Minibinder design against a MaoC family dehydratase

The target is a MaoC family dehydratase from Actinomycetes.

Target sequence: MTPVPEPAGTRHLTLDTALAWAEVVDDRNPLHTDPEFAATTRFQRPIAHGSLLFALICDALQQGGAHHGDLTVRFRAPVPLGSTVALERDGAGVRLRCGDHRPVDVTWSPTPADPPSKEHSP

Starting binder: MSEELREALRLIDRIQALLFEAGIDAIELLVVERRMSDGSPTVIRISVDETLDIPPEFAKAIEAMLRRVQ

The predicted pose of the binder on its target:
Amino acid sequence: MTPVPEPAGTRHLTLDTALAWAEVVDDRNPLHTDPEFAATTRFQRPIAHGSLLFALICDALQQGGAHHGDLTVRFRAPVPLGSTVALERDGAGVRLRCGDHRPVDVTWSPTPADPPSKEHSP
Amino acid sequence: MSEELREALRLIDRIQALLFEAGIDAIELLVVERRMSDGSPTVIRISVDETLDIPPEFAKAIEAMLRRVQ
Repeated sequence: MTPVPEPAGTRHLTLDTALAWAEVVDDRNPLHTDPEFAATTRFQRPIAHGSLLFALICDALQQGGAHHGDLTVRFRAPVPLGSTVALERDGAGVRLRCGDHRPVDVTWSPTPADPPSKEHSP
Repeated sequence: MSEELREALRLIDRIQALLFEAGIDAIELLVVERRMSDGSPTVIRISVDETLDIPPEFAKAIEAMLRRVQ
């Protein structure tokens, strides 16, 4: 069922993508899932869930071996459905590109010199 | 997918949905921070980007929503 096997981290974001993701996160806001509703907004088209973009970034970091550190994601612009996003290596981190734009800014700060993990909760 | 990550994903989208229901279209203002560590639960914090010139009514409403869900 993987609709787009993109080993280089490229993902086509379609309405079907948004509908499937809506089931995962239980968010069927019509901004993400209803083209006629989205047409009434400043975005004019349905936009990808912010959580989907965040999940793609996290997945790309983990595939690249990023296990310890602090991730910051700043949302800068919506990503309309129909877009293709690319996850690109950026040093030890990643960046997300949509065409010639960066709709999110990603900062990855590895935790230096901490071989055994001491951060443990509950 | 870990349960902690699923909860964080739901939180991001829940905040966006509440903003849209309140008539606030401010998705560009959100900052999501995640501490990643082996052997520890994922810690996620959502906030407003304080470096932006945010209209006061948006900032107040967003901060109130963040307090209610975080």

All structures and effects here come from computational comparisons of predicted complexes, not from measurement.

1. This variant has methionine in place of the binder's Ile27 and asparagine in place of its Met36, which graze the target's Phe75 and His68 respectively. (Throughout, mutated residues are the binder's and their contacts are the target's.) Predicted binding is about the same, so the start remains the working design. In a shifted pose, Met27 meets Phe75 through side chain and backbone, while Asn36 finds no lasting partner.

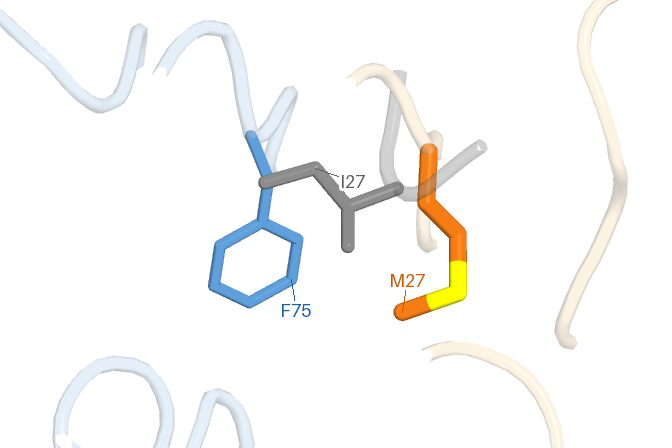
Methionine at 27 near the target's Phe75, with the old binder overlaid on the new pose (old side chain gray, new orange, target blue). Throughout, dashed lines are the polar contacts of just the one model drawn; the text goes by what most predictions agree on, which may be fewer bonds.

2. Leucine goes in place of Ile12, which rests on Gly50 and Phe54, and isoleucine in place of Leu29, which skims Phe75. The result is level in silico, and neither is kept. The pose shifts, with Leu12 against Ser51 and Phe75, and Ile29 against Phe54 and Phe75 and backbone-bonded to Val73. Similar hydrocarbon side chains seem tolerated here.

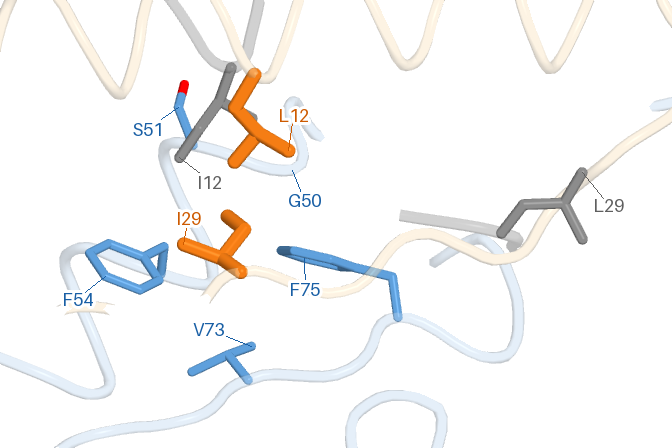
Leucine at 12 and isoleucine at 29 near the target's Gly50, Phe54 and Phe75.

3. Proline in place of Ile12, the Gly50 and Phe54 contact, comes with isoleucine in place of Val31, which lightly meets Thr72 and Val73. Predicted binding is far weaker. The model cannot place the binder reliably, possibly because proline disrupts its first helix.

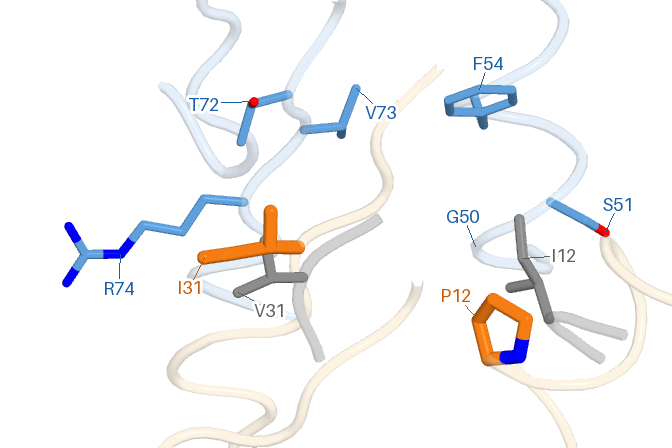
Proline at 12 and isoleucine at 31 near the target's Phe54, Thr72 and Val73.

4. Isoleucine goes in place of Leu9, which nestles against Trp21, Val25, Ser51 and Phe54. Alongside come leucine in place of Val32 (near Leu71 and Thr72), phenylalanine in place of Arg35 (near Gly69) and valine in place of the unengaged Pro41. The variant underperforms badly in silico. Phe35 reaches Cys58, Leu61 and Trp108, but Ile9 loses Phe54 and, being beta-branched, may suit the helix less well.

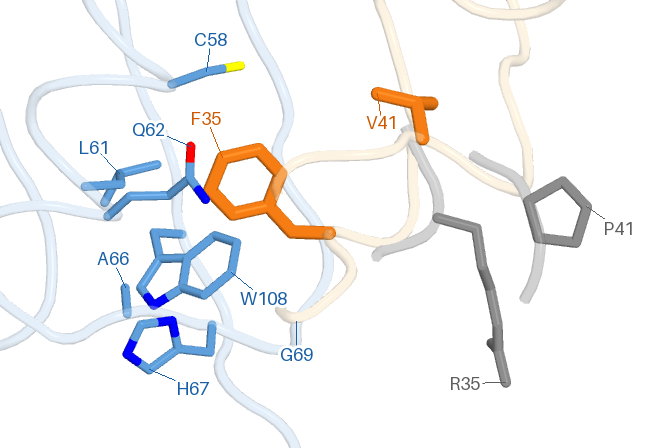
Phenylalanine at 35 and valine at 41 near the target's Cys58, Leu61 and Trp108, with the old binder overlaid.

5. Glutamine in place of Leu9, with its four contacts, joins tyrosine in place of Arg34 (grazing Gly69 and Asp70), phenylalanine in place of Met36 (grazing His68) and glutamate in place of the unengaged Pro41. The set is computed to be unfavorable. Tyr34 and Phe36 add backbone hydrogen bonds, but Gln9 keeps only Trp21 and Ser51, suggesting a polar group fits this oily patch poorly.

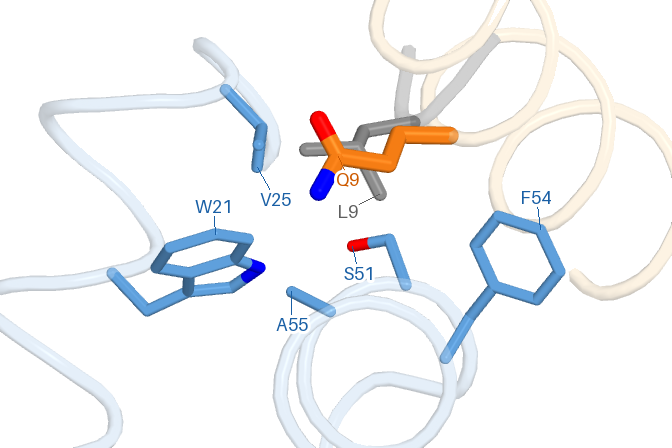
Glutamine at 9 near the target's Trp21, Val25, Ser51 and Phe54.

6. Tryptophan goes in place of Leu9 at that same patch, and serine in place of Ala17, which brushes Asn29. The variant is predicted to bind more weakly. Yet Trp9 adds Val24 and Ala55, and Ser17 hydrogen-bonds to Asn29, so the contacts leave the decline unexplained.

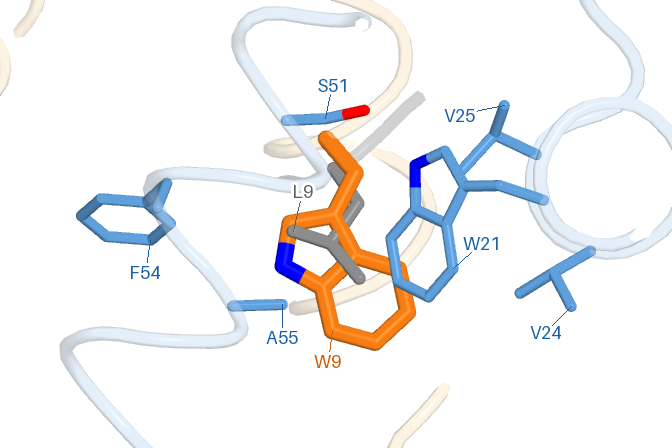
Tryptophan at 9 near the target's Trp21, Val24, Phe54 and Ala55.

7. Valine in place of Glu33 and tyrosine in place of Arg35 replace faint contacts with Leu71 and Gly69 respectively. Predicted binding is essentially unchanged, and neither is adopted. Val33 meets Phe54, and Tyr35 reaches Cys58, Gln62, Ala66, His67 and Trp108, to no evident benefit.

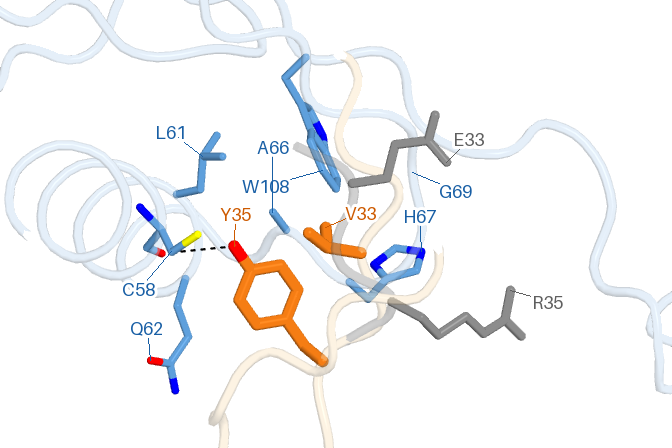
Tyrosine at 35 and valine at 33 near the target's Cys58, Gln62 and Trp108, with the old binder overlaid.

8. Four marginal contacts change: tyrosine in place of Leu5 (by Phe54), alanine in place of Val31 (by Thr72 and Val73), threonine in place of Glu33 (by Leu71) and lysine in place of Arg35 (by Gly69). This variant outperforms the start in silico and becomes the working design. Tyr5 and Ala31 lie against Phe54, Thr33 rests on Leu71, and the binder's Met36 gains Gln62 and His67. Closer packing along the strand may help, though no mutation is isolated.

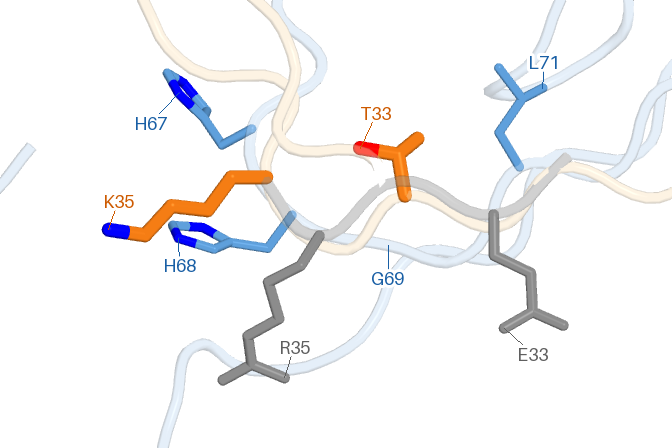
Lysine at 35 and threonine at 33 near the target's His67, His68 and Leu71, with the old binder overlaid.

9. Isoleucine goes in place of Leu9, now on Trp21, Val25 and Ser51, and glutamate in place of Met36, now in a pocket that includes Cys58, Leu61, Leu71 and Trp108. The pair is computed to be strongly unfavorable. Ile9 adds Phe54, but Glu36 only grazes His67, probably because a charge is costly to bury in that pocket.

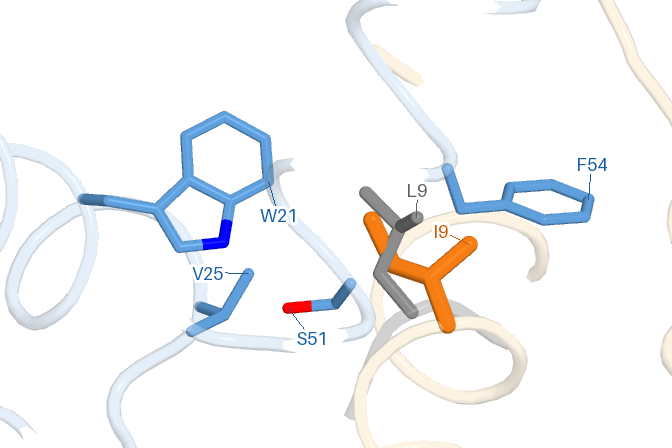
Isoleucine at 9 near the target's Trp21, Val25, Ser51 and Phe54.

10. Asparagine goes in place of Asp13, which hydrogen-bonds to Gly50 and Ser51 close to the like-charged Asp27, and valine in place of Ser37, whose backbone bonds to Gln62. Predicted binding is much weaker. Asn13 bonds to Asp27 and Ser51 but loses Gly50, and Val37 disengages. The carboxylate may be worth its repulsion because it caps the start of a target helix, though Val37 could also be responsible.

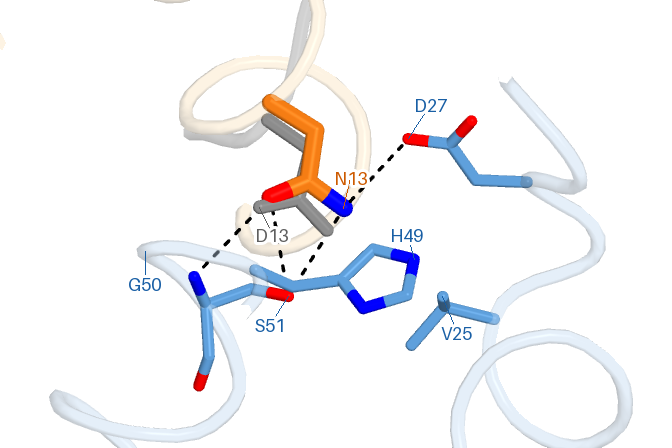
Asparagine at 13 near the target's Asp27, His49, Gly50 and Ser51.

11. Alanine goes in place of Arg34, backbone-bonded to Gly69, and phenylalanine in place of Met36, which fills the Trp108 pocket and backbone-bonds to Gln62 and His67. The variant is predicted to bind more tightly and becomes the working design. The strand pairing shifts: Ala34 bonds to Leu71 and Phe36 to Gly69. The ring sits among Cys58, Leu61, His68, Leu71 and Trp108, a likely good fit that it lacked in variant 5.

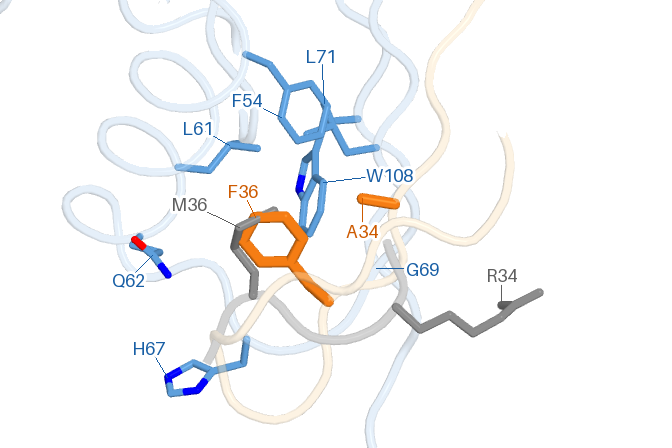
Phenylalanine at 36 and alanine at 34 near the target's Leu61, Gly69, Leu71 and Trp108.

12. Phenylalanine in place of Leu9, which contacts Trp21, Val25 and Ser51, accompanies valine in place of Thr33, which skims Leu71 and Thr72. Predicted binding falls sharply. Phe9 adds Phe54 and Ala55, while Val33 stays peripheral. As with tryptophan, a ring may be too bulky here, though the contacts do not show it.

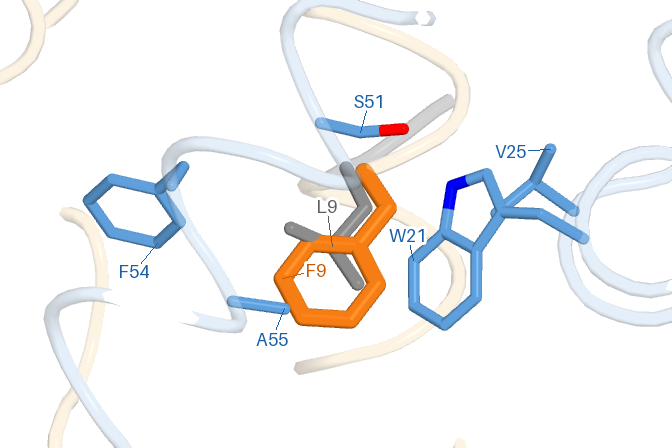
Phenylalanine at 9 near the target's Trp21, Val25, Phe54 and Ala55.

13. This variant has isoleucine in place of Leu9 (on Trp21, Val25 and Ser51), lysine in place of both Ile12 (on Gly50, Ser51, Phe54 and Phe75) and Phe36 (in the Trp108 pocket), and glutamate in place of Asp38 (bonded to His67 and His68). It underperforms severely in silico. No dependable pose emerges, plausibly because two hydrophobic anchors become charged.

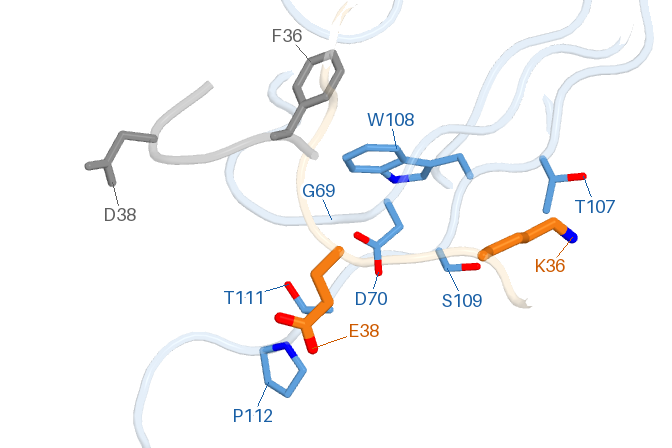
Lysine at 36 and glutamate at 38 near the target's Gly69, Asp70 and Trp108, with the variant overlaid on the earlier pose.

14. Valine goes in place of both Arg10 (bonded to Val25's backbone) and Leu30 (brushing Val73 to Phe75), tryptophan in place of Glu28 (on Arg76), and glutamine in place of Phe36 (in the pocket). Predicted binding is weaker. Trp28 spreads over Phe43 and Arg76 to Pro78, but Gln36 gives up Cys58, Leu61 and Leu71, which may outweigh that gain.

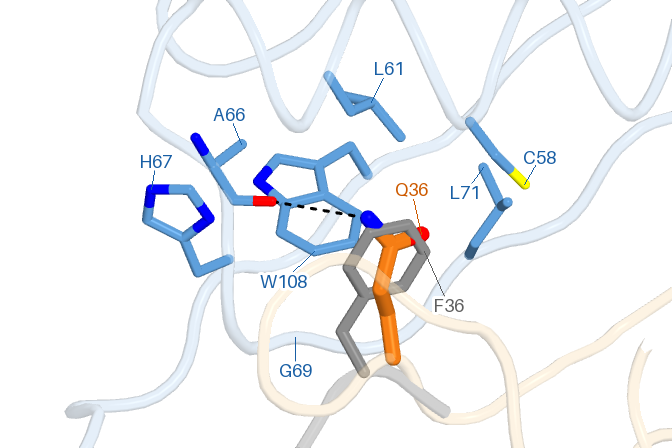
Glutamine at 36 near the target's Leu61, His67, Gly69 and Trp108.

15. Glutamine goes in place of Met1, which touches Val24, and asparagine in place of Asp38, bonded to His67 and His68. The pair is computed to be neutral and is not kept. Gln1 loses contact, while Asn38 retains both histidines, so charge at 38 seems dispensable.

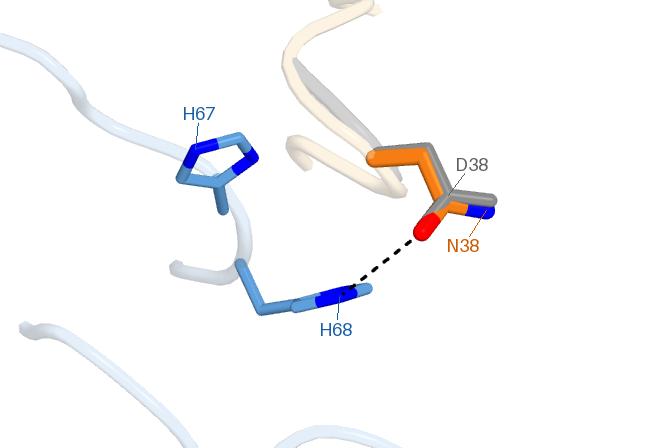
Asparagine at 38 near the target's His67 and His68.

16. Isoleucine in place of the unengaged Leu29 comes with tryptophan in place of Phe36, the pocket's occupant. The variant is predicted to bind more weakly. Ile29 grazes Phe75, and Trp36 extends to Gln62, Ala66 and His67. The added contacts do not explain the drop, although the larger ring may crowd the pocket.

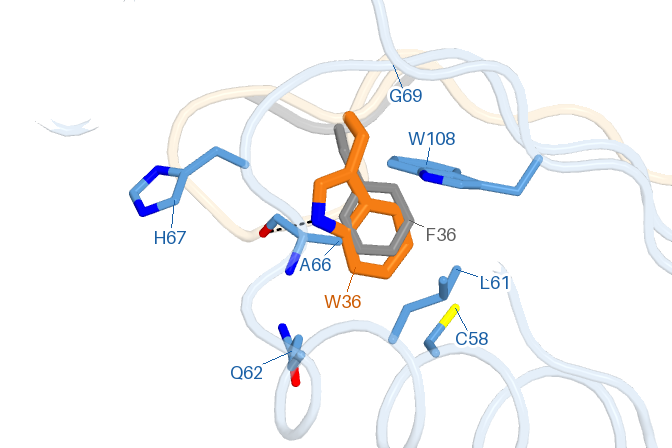
Tryptophan at 36 near the target's Cys58, Leu61, Ala66 and Trp108.

17. Methionine goes in place of Arg6, bonded to Val24's backbone, and lysine in place of Ile27, which brushes Arg42 and Phe43. Predicted binding is stronger, and both enter the working design. Met6 lies against Val24, Lys27 stays peripheral, and the binder's Leu9 and Leu30 gain Phe54 and Phe75 respectively. Extra nonpolar packing is a plausible cause.

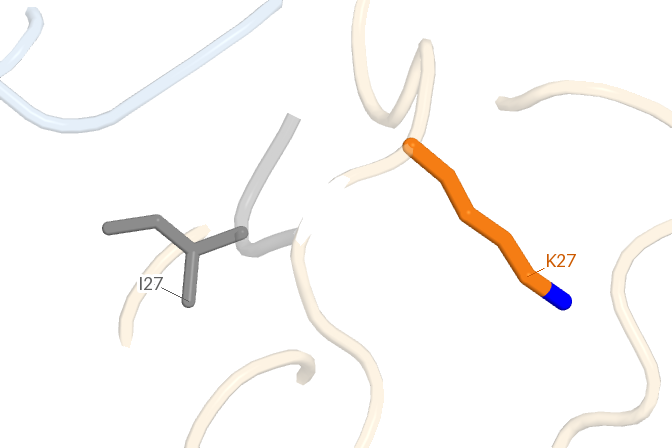
Lysine at 27, with the old binder overlaid and no target residue close enough to draw.

18. Arginine returns in place of Met6, on Val24, with glycine in place of Glu28, on Arg76. The pair is computed to be highly unfavorable. The binder takes a different pose in which neither position holds a contact. Losing the Val24 packing, loosening the loop with glycine, or both may be responsible.

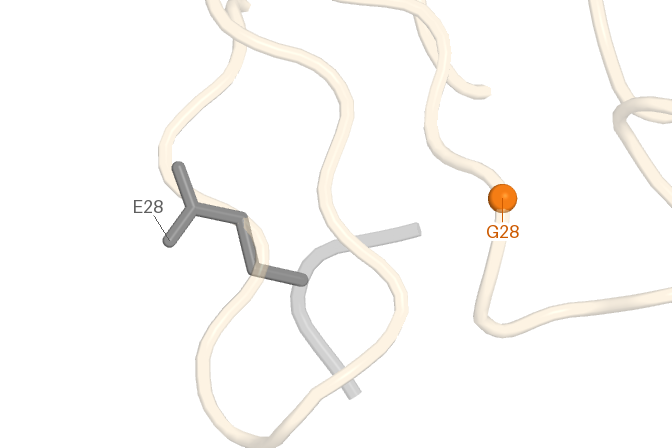
Glycine at 28, with the old binder overlaid and no target residue close enough to draw.

The best design is variant 17, which accumulates the mutations of variants 8, 11 and 17 and is predicted to bind far more tightly than the start.

Final binder: MSEEYMEALRLIDRIQALLFEAGIDAKELLAVTAKFSDGSPTVIRISVDETLDIPPEFAKAIEAMLRRVQ

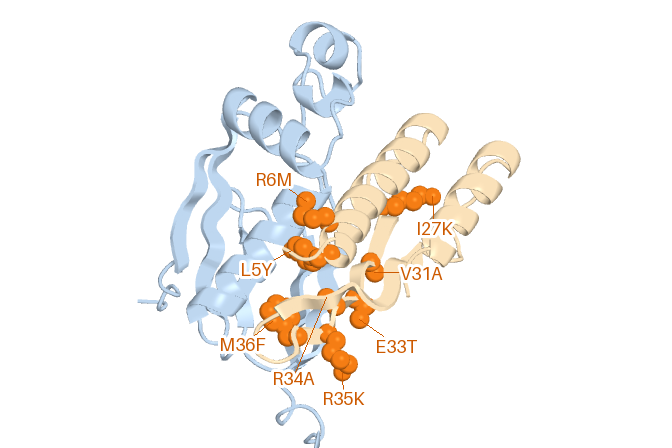
The final complex, target pale blue and binder pale orange, with side chains that differ from the start as orange spheres.

The predictions favor a binder helix that covers the target's Trp21, Val24, Val25 and Phe54 with tyrosine at 5, methionine at 6, leucine at 9 and an aliphatic side chain at 12. They favor keeping Asp13 at the target's Gly50 and Ser51. The binder's Phe20 against the target's Leu31 and Phe43, and its Asp25 salt bridge to Arg42, persist but were never varied.

They also favor a binder strand, residues 29 to 36, paired through its backbone with the target's Gly69 to Phe75. It carries alanines at 31 and 34 and phenylalanine at 36 in the Cys58, Leu61, Leu71 and Trp108 pocket, followed by aspartate or asparagine at 38 for the target's His67 and His68.

The predictions disfavor every tested replacement of the binder's Leu9, proline or lysine at 12, glycine at 28, and charge, glutamine or tryptophan at 36 once the pocket is engaged. Each was tested alongside other mutations, so these are inferences, and more contacts alone often brought no predicted gain.